# Designing a minibinder against a phage tail component protein

The target is a phage tail component protein from Bacteroides pyogenes, possibly a single domain of it. Its binding site consists mostly of strands and loops, mixing hydrophobic, polar and charged side chains.

Target sequence: MEGEWKINGKDMYTEYGMYLTEKNQGDYFNLSELLKPSKMKPYTAVSFREENGEKLPDTLPGPKREPRDFQLYAAIVADTPERFSANFTAVMQLLSSGWLTLETSLTGRTYRVYYQECTAYEPLTGTEDGEVVCRMKLKFREPNPQL

Starting minibinder, 79 residues: GFEYLIRRLYSNLNKESISEAERFYRAGKVNDLSDEELERFFDALNFFQKEVKNKELKHRAIDLALSLQDFIAERKRRR

All structures and binding outcomes here are computational estimates, and none has been measured. Each candidate mutates the parent sequence, meaning the best design so far. Mutated residues belong to the binder, and their contact partners to the target.

## Q49L and A65K

Q: Gln49 in helix 3 hydrogen-bonds to target Glu131, and Ala65 in helix 4 rests against Leu124. What do Q49L and A65K do?

A: The candidate underperforms badly in silico, with no reliable binding arrangement. Leucine cannot keep the hydrogen bond, and lysine may crowd Leu124.

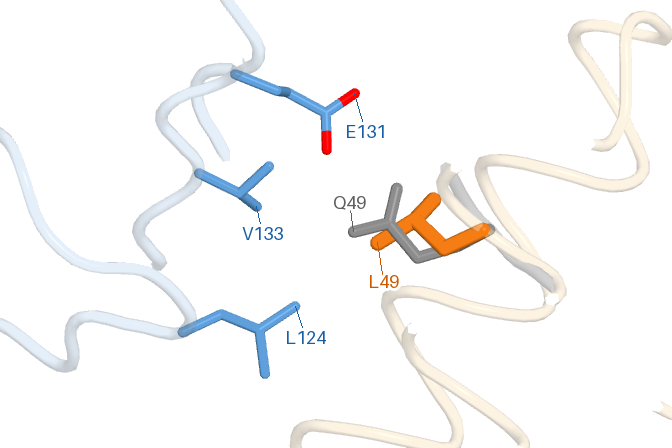
Q49L overlaid on the parent's pose near target Leu124, Glu131 and Val133, with the old side chain gray, the new one orange and target residues blue. These views use one predicted model apiece and draw its polar contacts as dashes; the discussion ignores those that don't recur across predictions.

## Q49I, H59V and D63N

Q: Gln49 bonds to target Glu131. In helix 4, His59 touches Met1, Tyr13 and Tyr19, while Asp63 hydrogen-bonds to Tyr19 and Thr21. How do Q49I, H59V and D63N fare?

A: They underperform in silico. Asn63 keeps both bonds, but Ile49 only grazes Leu124 and Glu131, and Val59 loses Tyr13, making these two the likelier causes.

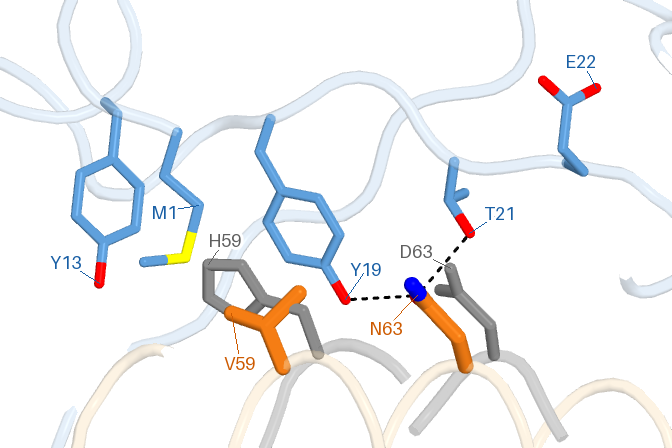
H59V and D63N beside target Met1, Tyr13, Tyr19 and Thr21.

## H59I, L66F and D70E

Q: Along helix 4, His59 touches Met1 and both target tyrosines, Leu66 meets Leu124 and Arg135, and Asp70 forms a salt bridge with Arg135 near Glu122. What follows from H59I, L66F and D70E?

A: In silico, the trio underperforms by a wide margin. No dependable complex emerges, so contacts cannot identify the cause.

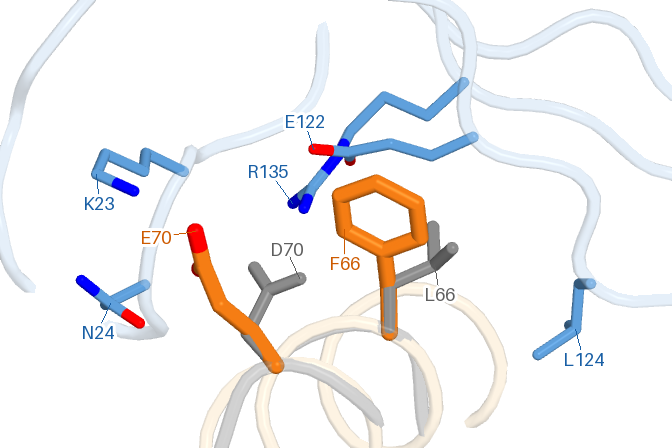
L66F and D70E overlaid on the parent's pose near target Glu122, Leu124 and Arg135.

## N46L, D63N and L66F

Q: Asn46 in helix 3 touches target Leu124, Asp63 bonds to Tyr19 and Thr21, and Leu66 meets Leu124 and Arg135. How do N46L, D63N and L66F compare?

A: This candidate outperforms the parent sequence in silico and replaces it. Leu46 lies against Leu124, Asn63 retains the Tyr19 bond, and Phe66 spans Glu122, Leu124, Val133, Cys134 and Arg135. Fuller hydrophobic packing probably helps, though the mutations share the credit.

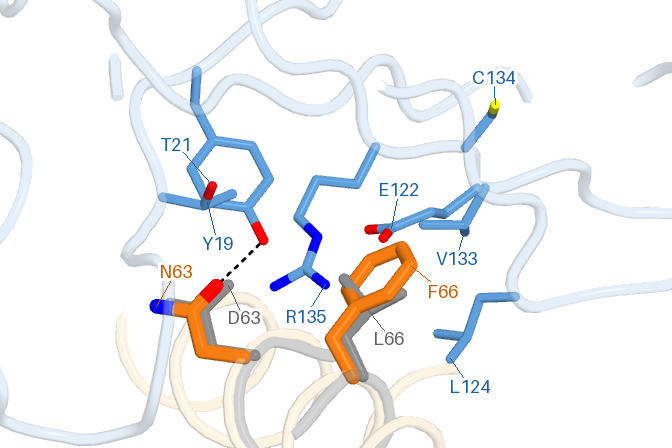
L66F and D63N with target Tyr19, Thr21, Leu124, Val133 and Arg135.

## F2L and F66L

Q: Phe2 in helix 1 has no lasting target contact, whereas Phe66 covers the patch around Leu124 and Val133. What happens with F2L and F66L?

A: The pair underperforms in silico. Leu2 stays off the interface, and Leu66 reaches only Leu124 and Arg135, suggesting that the ring's broader coverage matters.

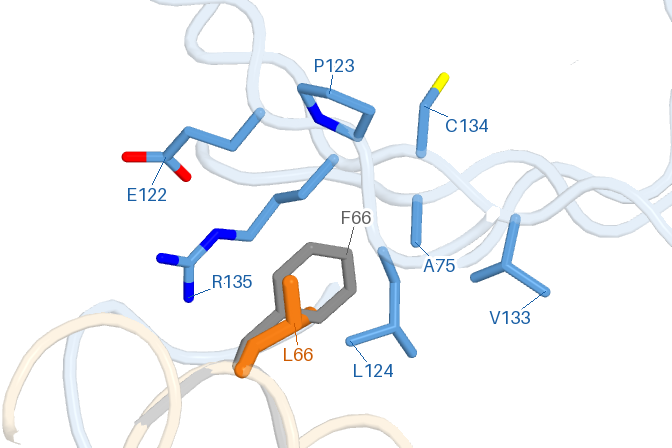
F66L among target Glu122, Leu124, Val133, Cys134 and Arg135.

## K58W, I62V and N63G

Q: In helix 4, Lys58 pairs with target Glu131, Ile62 touches Val133, and Asn63 bonds to Tyr19. Where do K58W, I62V and N63G lead?

A: They underperform severely in silico, leaving the binder's placement uncertain. Removing a charge, trimming a hydrophobic side chain and putting flexible glycine in a helix could each contribute.

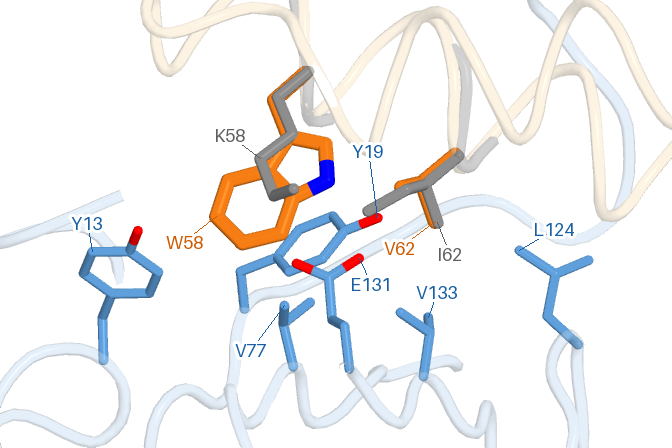
K58W and I62V overlaid on the parent's pose near target Tyr13, Glu131 and Val133.

## E22I, Q49K and R60Q

Q: Binder Glu22 in helix 2 touches target Gln25, Gln49 bonds to Glu131, and Arg60 in helix 4 has no regular partner. What comes of E22I, Q49K and R60Q?

A: The result outperforms in silico and becomes the parent sequence. Lys49 forms salt bridges with Asp129 and Glu131, Ile22 rests on Gln25, and Gln60 brushes it. Matching the acidic loop with a positive charge is a plausible reason, but is not tested alone.

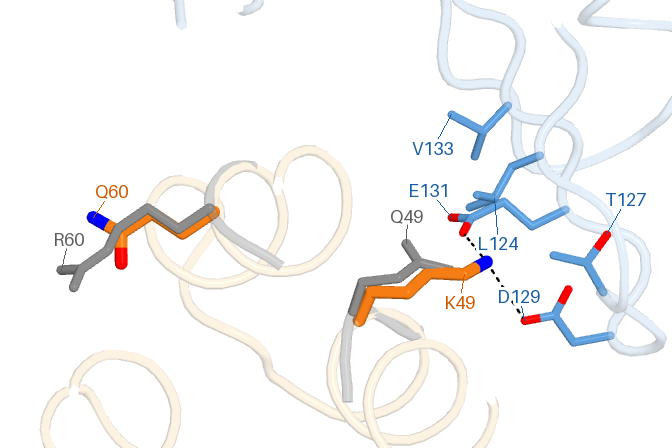
Q49K and R60Q, shown with target Leu124, Asp129 and Glu131.

## R26Y and A65E

Q: Arg26 in helix 2 hydrogen-bonds to the backbone of target Gln25, and Ala65 adjoins Leu124. How do R26Y and A65E perform?

A: Together they greatly underperform in silico, yielding no trustworthy complex. Like lysine earlier, glutamate may be too large and charged for position 65, although neither is tried alone.

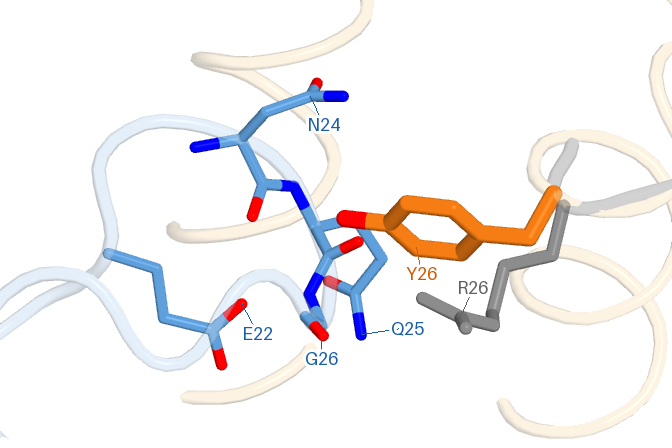
R26Y overlaid on the parent's pose near target Asn24, Gln25 and Gly26.

## I22A and R26E

Q: Ile22 leans on target Gln25, whose backbone bonds to binder Arg26. What is the effect of I22A and R26E?

A: In silico this candidate outperforms, and both mutations carry forward. Ala22 hardly reaches Gln25, while Glu26 hydrogen-bonds to it and fits against both Gln25 and Gly26. Binder Gln69 also gains a bond to Glu122. A closer fit to these loops may explain the gain.

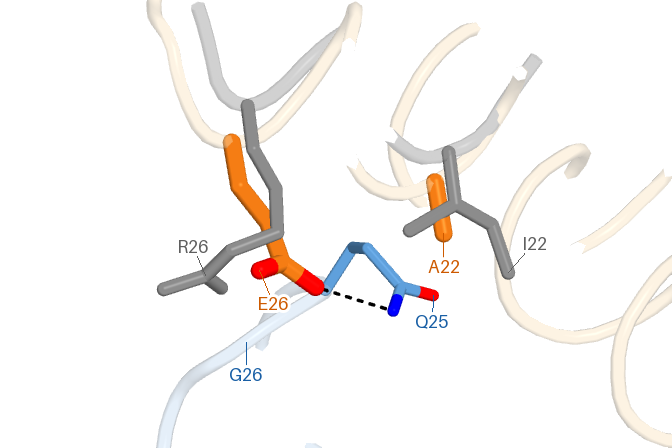
R26E and I22A beside target Gln25 and Gly26.

## Q69L and D70N

Q: Gln69 in helix 4 hydrogen-bonds to target Glu122, Pro123 and Thr125. Asp70 pairs with Arg135 but sits near the similarly charged Glu122. What do Q69L and D70N bring?

A: The candidate underperforms heavily in silico. Asn70 bonds to Lys23, Asn24 and Arg135, while Leu69 merely skims Leu124. The new bonds apparently cannot replace the glutamine's network and the salt bridge.

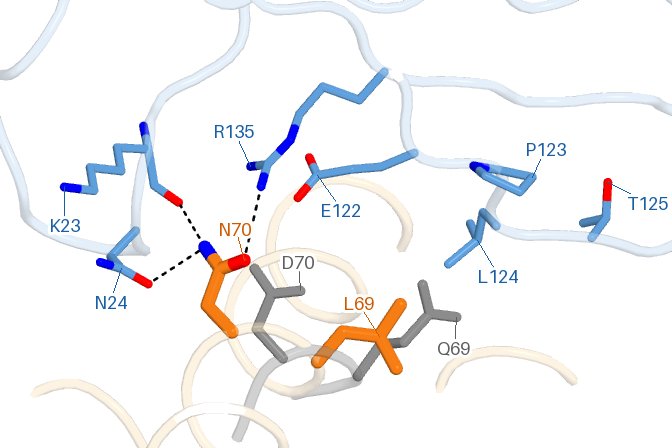
D70N and Q69L with target Asn24, Glu122, Thr125 and Arg135.

## K55Y, F66Y and D70N

Q: Lys55 in helix 4 grazes target Tyr13, Phe66 covers the Leu124 patch, and Asp70 pairs with Arg135. How does a candidate with K55Y, F66Y and D70N do?

A: It underperforms sharply in silico and has no convincing docked position. Burying a hydroxyl at 66 or losing the salt bridge might be responsible.

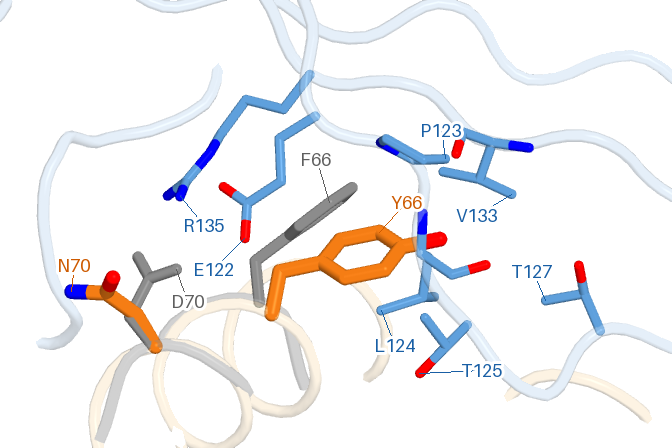
F66Y and D70N overlaid on the parent's pose near target Glu122, Leu124 and Arg135.

## H59M and F66W

Q: His59 lies against target Tyr13 and Tyr19, and Phe66 contacts Glu122 through Leu124 and Val133 through Arg135. What about H59M and F66W?

A: By a large margin, they underperform in silico. Met59 touches Met1, Tyr19 and Val77 but loses Tyr13. Trp66 reaches Ala75 and bonds to the Glu122 backbone, while binder Gln69 loses its Glu122 bond. These contacts do not readily explain so large a drop.

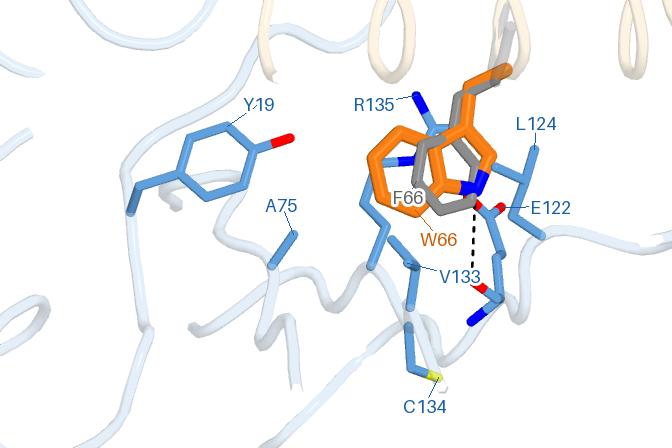
F66W among target Ala75, Glu122, Leu124, Val133 and Arg135.

## K49Y and Q69F

Q: Lys49 touches target Leu124 and pairs with Glu131, while Gln69 bonds along the loop from Glu122 to Thr125. What results from K49Y and Q69F?

A: The pair markedly underperforms in silico, and no binding mode is clear. The rings probably cannot reproduce those polar interactions.

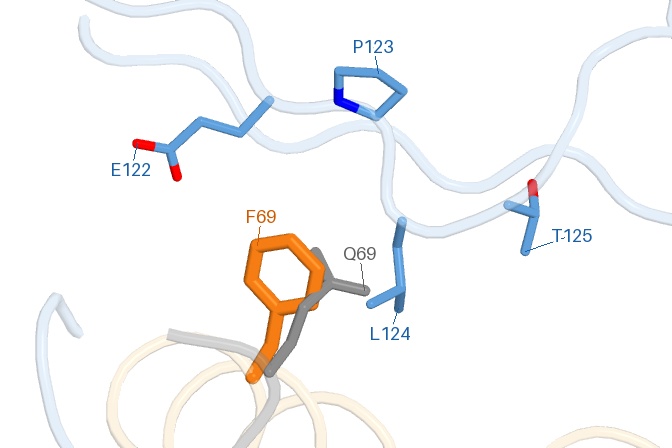
Q69F beside target Glu122, Pro123, Leu124 and Thr125.

## F42L, N63D and F66W

Q: Phe42 in helix 3 touches target Leu124 and Thr125, Asn63 bonds to Tyr19, and Phe66 covers the Leu124 patch. How do F42L, N63D and F66W turn out?

A: In silico they underperform drastically, without a reliable complex. Both candidates carrying Trp66 fare poorly, hinting that it is too bulky, but the accompanying mutations prevent a firm conclusion.

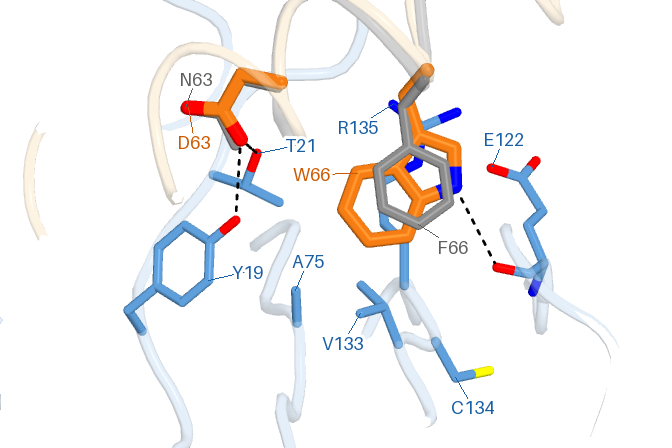
F66W and N63D with target Tyr19, Thr21, Val133 and Arg135.

## A22D, K50Y and H59I

Q: Ala22 brushes target Gln25, Lys50 in helix 3 grazes Asp129, and His59 meets Tyr13 and Tyr19. What do A22D, K50Y and H59I change?

A: This candidate strongly underperforms in silico and cannot be placed with confidence. His59 has the most substantial contacts of the three, so its loss is a reasonable suspect.

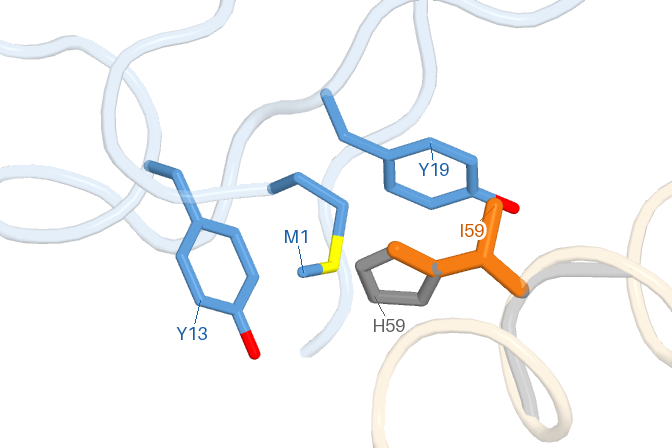
H59I overlaid on the parent's pose near target Met1, Tyr13 and Tyr19.

## Y25T, L46M and L64A

Q: Tyr25 in helix 2 bonds to target Asn24, Leu46 touches Leu124 and Gly126, and Leu64 in helix 4 meets Gln25. Where do Y25T, L46M and L64A leave the design?

A: It underperforms steeply in silico. Thr25 and Ala64 make no lasting contact, Met46 keeps only Leu124, and binder Glu26 loses hold of Gln25 and Gly26. Releasing that loop is the likely cost.

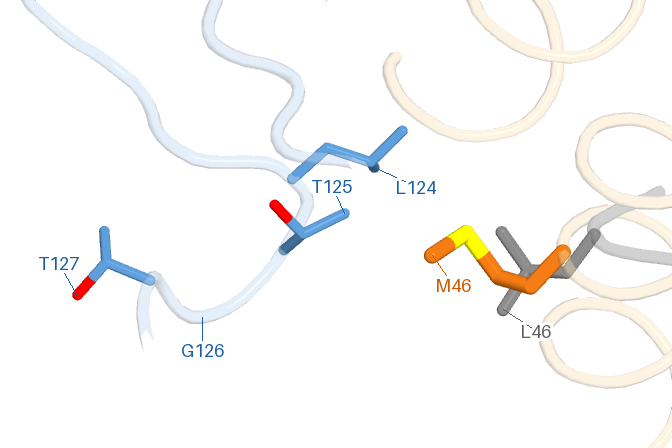
L46M beside target Leu124, Thr125, Gly126 and Thr127.

## What the target wants from a binder

The best design is the I22A and R26E candidate, which far outperforms the starting design in silico. Relative to the start, it carries E22A, R26E, N46L, Q49K, R60Q, D63N and L66F, and its predicted interface is confident.

Final sequence: GFEYLIRRLYSNLNKESISEAARFYEAGKVNDLSDEELERFFDALLFFKKEVKNKELKHQAINLAFSLQDFIAERKRRR

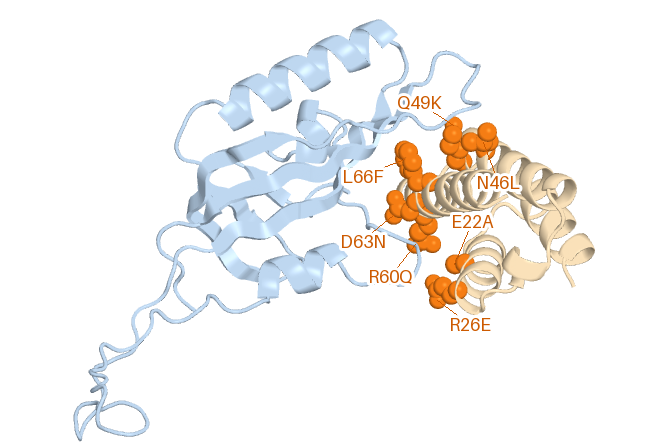
The whole final complex, with the target pale blue, the binder pale orange and side chains that differ from the start as orange spheres.

The predictions favor surrounding target Leu124 with the binder's hydrophobic Phe42, Leu46, Phe66 and small Ala65. Around them, Lys49 and Lys58 complement target Glu131, Asp70 pairs with Arg135, and Gln69 hydrogen-bonds to the loop beginning at Glu122. Binder His59 and Asn63 engage target Tyr19, Ile62 covers Val133, and binder Tyr25, Glu26, Leu64 and Ser67 hold the loop around target Gln25.

Because mutations come in groups, individual preferences remain inferences. Still, the predictions argue against charged residues at binder position 65, leucine, tyrosine or tryptophan at 66, hydrophobic replacements at 49, 59 or 69, replacing Asp70, and shrinking Tyr25 and Leu64.